Designing an antibody Fv against a C2 domain of extended synaptotagmin-1

The target is a C2 domain of rat extended synaptotagmin-1: QVNSLIQTQKSSELAAALLSVYLERSEDLPLRKGTKPPSPYAILTVGETSHKTKTVSQTSAPIWEESASFLIRKPHAESLELQVRGEGTGTLGSISLPLSELLQEEQLCLDRWFALSG

The starting Fv, numbered sequentially along each chain, is: VH: QVQLQQSGPGLVKPSQTLSLTCAISGDSITKRYILWNWIRQSPSRGLEWLGRIYYRDSWRNDYALSVKSRITINPDTSKNQFSLQLNSVTPEDTAVYYCARFQIPAKNAFDIWGQGTLVTVSS VL: DIQMTQSPSSLSASVGDRVTITCRASQTVGYLLAWYQQKPGKAPKLLIYAAFILESGVPSRFSGSGSGTDFTLTISSLQPEDFATYYCQQSYSGYTFGQGTKVEIK

Co-folded model of the target and the binder:
Amino acid sequence: QVNSLIQTQKSSELAAALLSVYLERSEDLPLRKGTKPPSPYAILTVGETSHKTKTVSQTSAPIWEESASFLIRKPHAESLELQVRGEGTGTLGSISLPLSELLQEEQLCLDRWFALSG
Amino acid sequence: QVQLQQSGPGLVKPSQTLSLTCAISGDSITKRYILWNWIRQSPSRGLEWLGRIYYRDSWRNDYALSVKSRITINPDTSKNQFSLQLNSVTPEDTAVYYCARFQIPAKNAFDIWGQGTLVTVSS
Amino acid sequence: DIQMTQSPSSLSASVGDRVTITCRASQTVGYLLAWYQQKPGKAPKLLIYAAFILESGVPSRFSGSGSGTDFTLTISSLQPEDFATYYCQQSYSGYTFGQGTKVEIK
């Protein structure tokens, strides 16, 4: 699971939206071979633009508290990709959030725990 | 309407501890996605971020590397205030000190500032 | 450690002039850039966040543009109350400020 605040704001001057993501933390990340905690970091991607968080050593519950922003020109066609990876171990989980789902939300905001798939 | 009111002495002797307080009105110090900061300004260094405090499941602090060995920021939830303590000051610590609110992720900027406190470190 | 360099350090302008101030980051900061106005004896005041979004109550003559490493603050028609020092600030990695640009009456 990952807890994140995701928000968008439109700009009439750019005919675009700004996607603002605050990635707080994760919990219950997979252990290596069932016993060893990973050293996780996250990659947030929209199109060809990405943001990589710091790596938190040896934890299944990392705290990142990092912000990222993305300029969105086609919100109905774009998705936020979030991938959690372990240093030296690869993908621990991921989620894809179509931005059209965000646009349907009250106040254009999602503030919740997101389940990672593996 | 959110306001930050600073208090504390404006004159500190070298090697002593600089101590300031920022009182928050119109907002809660534990508000999620709000970070509470200290920033200072001097002619030689300009604006310099010193550190922040914020609440999640517990209080968390981040400090600028330049002052990390000497700085402490503490909350006082019952008074809705937070403090700055900077130990072992020298004249190079003479500056106007500001507290400031940083709002994430909506702005990622310091949107509310205290009035500023000139602290002179004089031998 | 991201260095923020403003240009020019100072400028003189007349009421009604178009004023442009630039800010360069030593590495990408995305859109995580804010602009502040500071008058003597006062705290900085937020003008623009997210590189281009005006803070509530800020006059529309102020605008911001840019992303990544190069950013611009523009005042389309300078007013008497706009004579001040302007600072950019990044929040991509830590918080660092430019050295400021002083806008003075000509």

All structures and binding effects described here are computed predictions, not experimental measurements.

The first mutant, light-chain I53L + Y92Q, is predicted to improve binding. In CDR-L2, leucine rests against target Q9 just as isoleucine does, while in CDR-L3 the glutamine gives up most of the tyrosine's contact with target H51. These contacts do not explain the gain, and neither edit can be credited alone. Both enter the baseline.

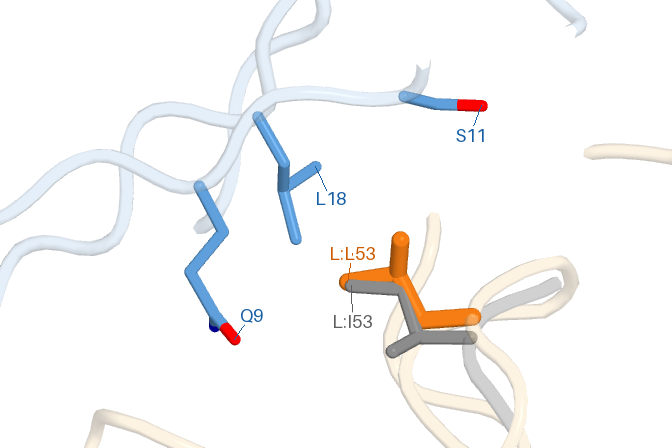
Light-chain I53L near target Q9, S11 and L18, with the old side chain gray, the new one orange and target residues blue. Here and below, any dashes link polar atoms that lie close in one sampled model; only those that persist from model to model count as bonds in the text.

Heavy-chain Y54K + P105A scores above that baseline. In CDR-H2, tyrosine merely lies against target E65, whereas lysine forms a salt bridge with it and hydrogen-bonds to target Y22, both contacts that heavy-chain R56 now relinquishes. In CDR-H3, alanine keeps proline's contact with target L5, loses that with Y22 and makes a backbone hydrogen bond to S20. Charge pairing or a less constrained loop may help, and both edits are carried forward.

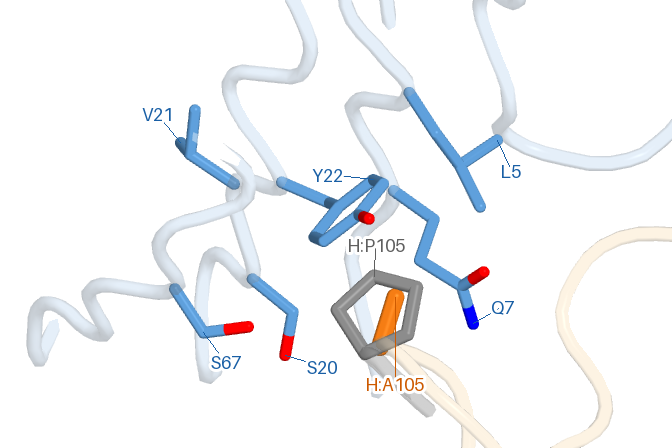
Heavy-chain P105A beside target L5, Q7, S20, V21, Y22 and S67.

Light-chain L32N brings a predicted loss. This CDR-L1 leucine sits against target S67, which the polar asparagine only grazes. The site probably benefits more from close nonpolar contact than from an amide that finds no partner. Leucine stays.

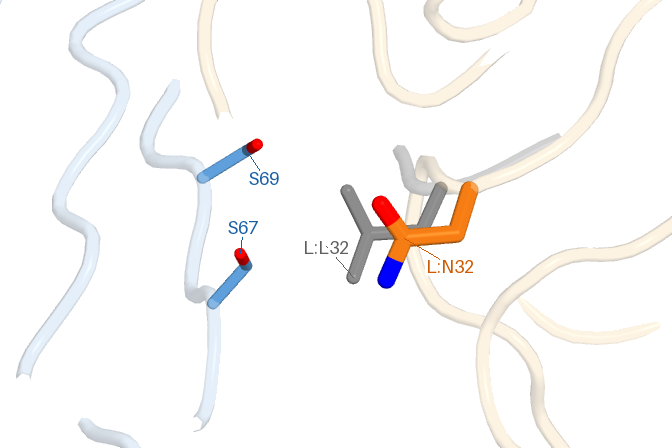
Light-chain L32N next to target S67 and S69.

With heavy-chain I104T + light-chain L32F, the modelled interface deteriorates. The smaller threonine in CDR-H3 largely loses isoleucine's contact with target Y22. Phenylalanine reaches target A68 as well as S67, but the hydrogen bonds from heavy-chain K54 and A105 disappear. Poorer cover of the Y22 ring is a plausible cause, although the phenylalanine may contribute. Neither edit is kept.

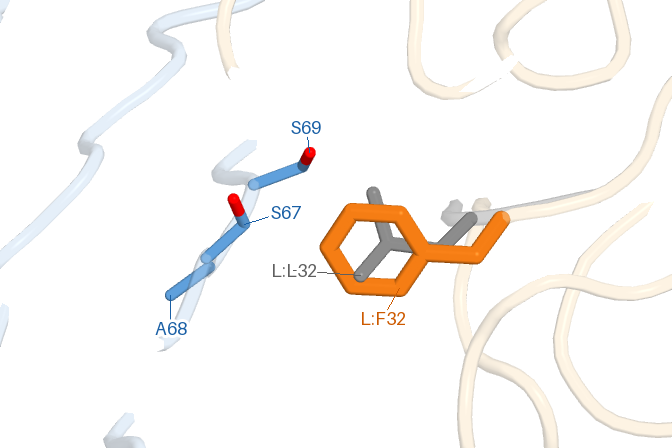
Light-chain L32F against target S67, A68 and S69.

Heavy-chain R56E + light-chain L53G is predicted to destabilize the complex. In CDR-H2, a salt bridge to target E24 gives way to two acids side by side, and in CDR-L2 glycine loses leucine's contact with target Q9. Either repulsion or lost packing could be responsible. The baseline stands.

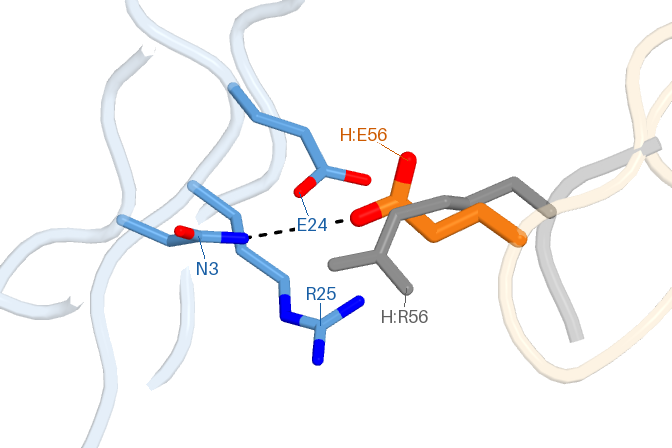
Heavy-chain R56E near target N3, E24 and R25.

Heavy-chain R32I scores level with the baseline. This CDR-H1 arginine forms salt bridges with target E24 and D111, while isoleucine makes no lasting contact. The bridges may be worth little, as is common for exposed ion pairs, or a new one between heavy-chain R52 and target E65 may compensate. Arginine is retained.

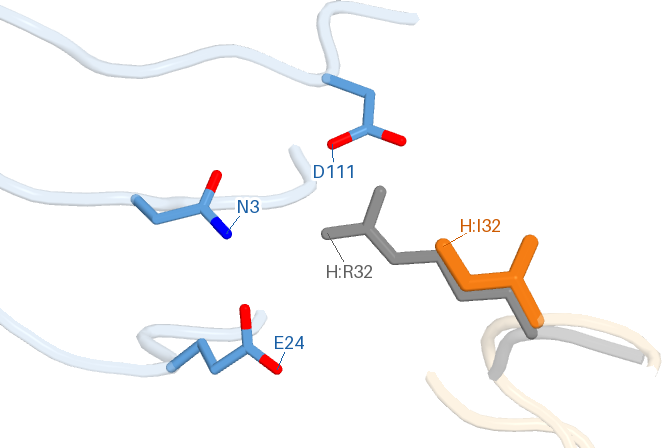
Heavy-chain R32I with target N3, E24 and D111.

Light-chain Y31D + Y49L is predicted to impair binding. Y31, in CDR-L1, lies across target L18, S69 and L71 and makes a backbone hydrogen bond to S69; aspartate only brushes S69. Framework Y49 hydrogen-bonds to target Q9, which the leucine side chain cannot do. A short acid seems ill suited to covering the target's leucines, though the two effects cannot be separated. Both edits are dropped.

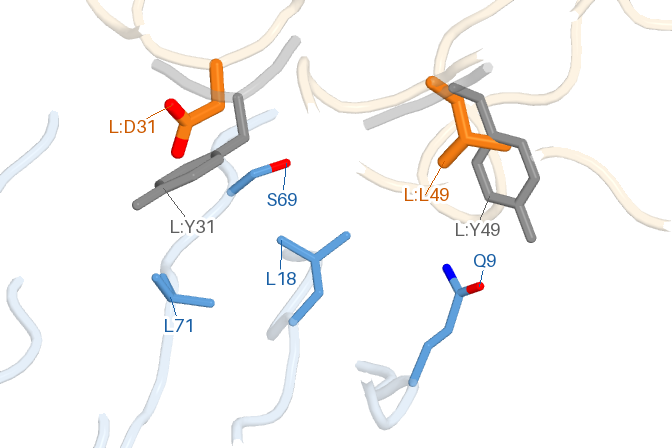
Light-chain Y31D + Y49L with target Q9, L18, S69 and L71.

Heavy-chain Y33N yields a predicted gain. The CDR-H1 tyrosine contacts target L5, Y22 and D111, hydrogen-bonding to the last, whereas asparagine scarcely reaches L5. Nearby, however, heavy-chain R52 gains a salt bridge to target E65, and K54 trades its hydrogen bond to Y22 for a salt bridge to E24. Removing the ring may let CDR-H2 settle better against these acids. Y33N joins the baseline.

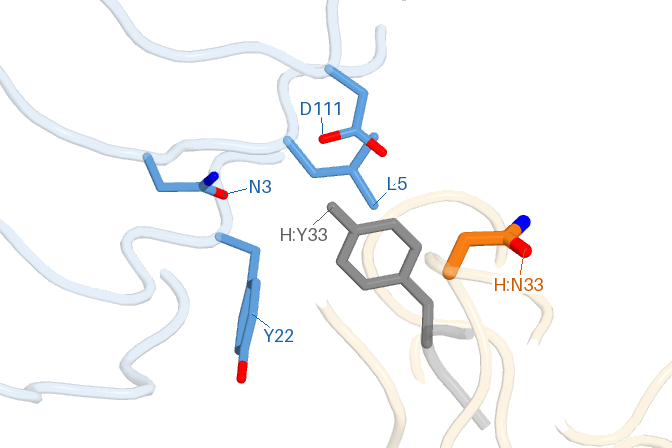
Heavy-chain Y33N near target N3, L5, Y22 and D111.

Heavy-chain A105T + light-chain F52V leaves predicted binding essentially unchanged. Threonine extends alanine's contact with target L5 to Q7, S20, V21 and Y22, while valine in CDR-L2 keeps target L14 but loses S11. The edits may offset each other or may each matter little. Neither is adopted.

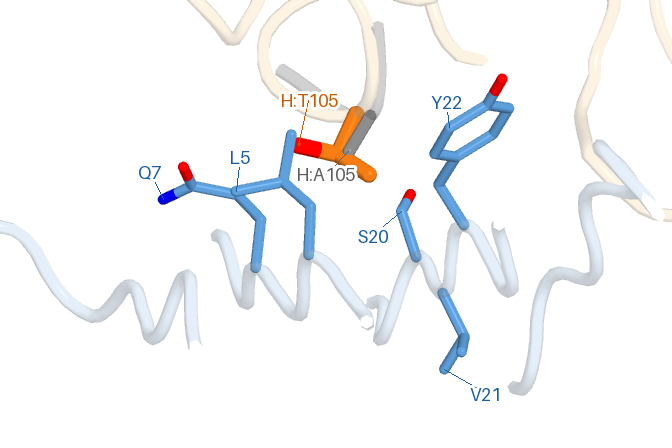
Heavy-chain A105T among target L5, Q7, S20, V21 and Y22.

Heavy-chain R32S + I104L is also neutral in the model. Serine replaces the salt bridge to target D111 with a hydrogen bond, and leucine stays on target Y22 while losing L5. This suggests again that position 32 needs no charge, and that position 104 accepts another large aliphatic residue. The baseline is unchanged.

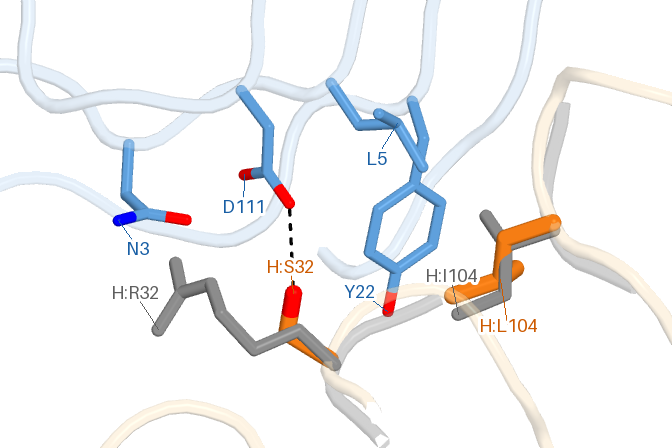
Heavy-chain I104L + R32S with target N3, L5, Y22 and D111.

Heavy-chain D57Q + A106D scores below the baseline. In CDR-H2, the salt bridge to target R25 becomes a hydrogen bond. In CDR-H3, aspartate keeps alanine's backbone bond to target Q9 and adds a side-chain bond, but heavy-chain I104 slips off target L5. The lost ion pair, or the cost of stripping water from the new acid, may outweigh the added bond. The mutant is set aside.

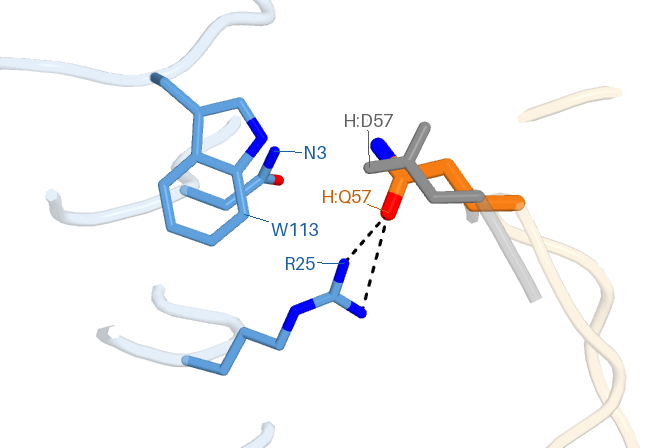
Heavy-chain D57Q near target N3, R25 and W113.

Light-chain L32M + F52Y makes no appreciable predicted difference. Methionine touches target S67 and S69 more lightly than leucine, and tyrosine holds target L14 but not S11. Since methionine is tolerated here and asparagine is not, nonpolar character at position 32 may matter more than tight packing. Neither edit is taken up.

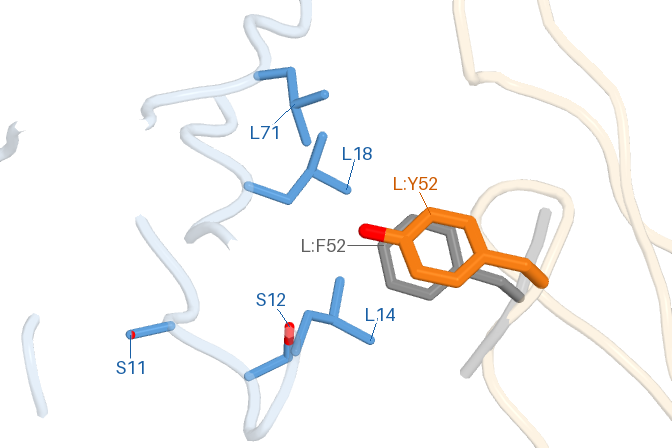
Light-chain F52Y with target S11, S12, L14, L18 and L71.

Heavy-chain N33Y + light-chain Y31Q produces a large predicted loss. The restored heavy-chain tyrosine regains its old contacts, while the salt bridges from heavy-chain R52 to target E65 and from K54 to E24 vanish. Glutamine keeps target L18 and S69 but loses L71 and the backbone hydrogen bond. Undoing a favorable edit probably explains part of the drop, and removing the light-chain ring may add to it. Both edits are discarded.

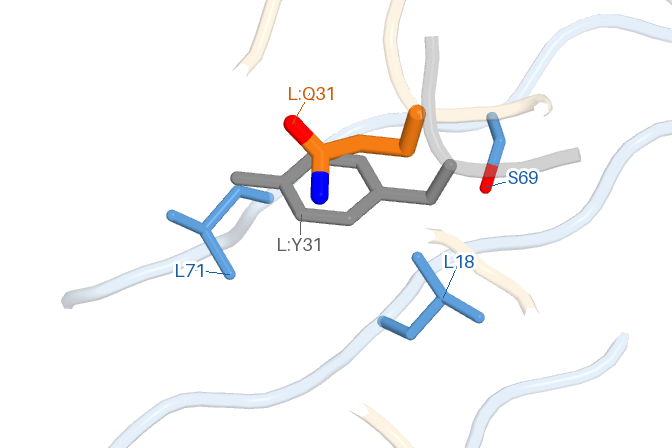
Light-chain Y31Q against target L18, S69 and L71.

Heavy-chain R56G + D57T is predicted to impair binding. Glycine forfeits arginine's hydrogen bond to target N3 and its salt bridges to E24 and D111, and threonine hardly reaches target R25, aspartate's partner. Heavy-chain K54 also loses target E65. Weakened charge pairing across CDR-H2 is the likely cause, and the baseline is retained.

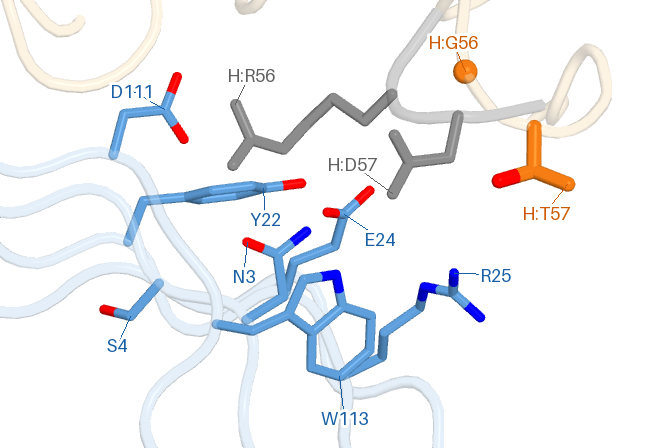
Heavy-chain R56G + D57T with target N3, S4, Y22, E24, R25, D111 and W113.

The best design overall carries heavy-chain Y33N + Y54K + P105A and light-chain I53L + Y92Q. It scores far above the start, and its interface is predicted with confidence.

Its sequence is: VH: QVQLQQSGPGLVKPSQTLSLTCAISGDSITKRNILWNWIRQSPSRGLEWLGRIKYRDSWRNDYALSVKSRITINPDTSKNQFSLQLNSVTPEDTAVYYCARFQIAAKNAFDIWGQGTLVTVSS VL: DIQMTQSPSSLSASVGDRVTITCRASQTVGYLLAWYQQKPGKAPKLLIYAAFLLESGVPSRFSGSGSGTDFTLTISSLQPEDFATYYCQQSQSGYTFGQGTKVEIK

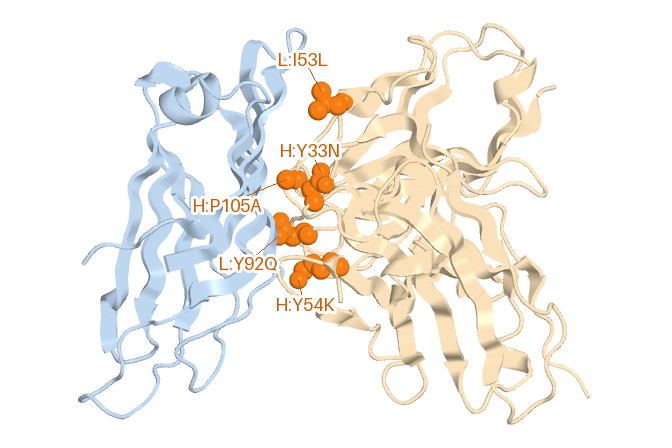
The final complex, with the target pale blue, the binder pale orange and side chains that differ from the start as orange spheres.

Against this target, the predictions favor a CDR-H2 with complementary charges: basic heavy-chain R52, K54 and R56 facing the acidic patch of E24, E65 and D111, and acidic D57 facing R25. They also favor a large aliphatic residue at heavy-chain 104 over target Y22, tyrosine at light-chain 31 across target L18, S69 and L71, and leucine or methionine at light-chain 32 beside target S67. Heavy-chain 32 and 105 and light-chain 52 appear more permissive. Because most edits come in pairs, many of these preferences are inferred.

The clearest choices to avoid are tyrosine in place of asparagine at heavy-chain 33, despite its richer contacts, and asparagine at light-chain 32. The predictions also disfavor mutants that remove or reverse the charges at heavy-chain 56 and 57, or put smaller polar residues at heavy-chain 104 or light-chain 31.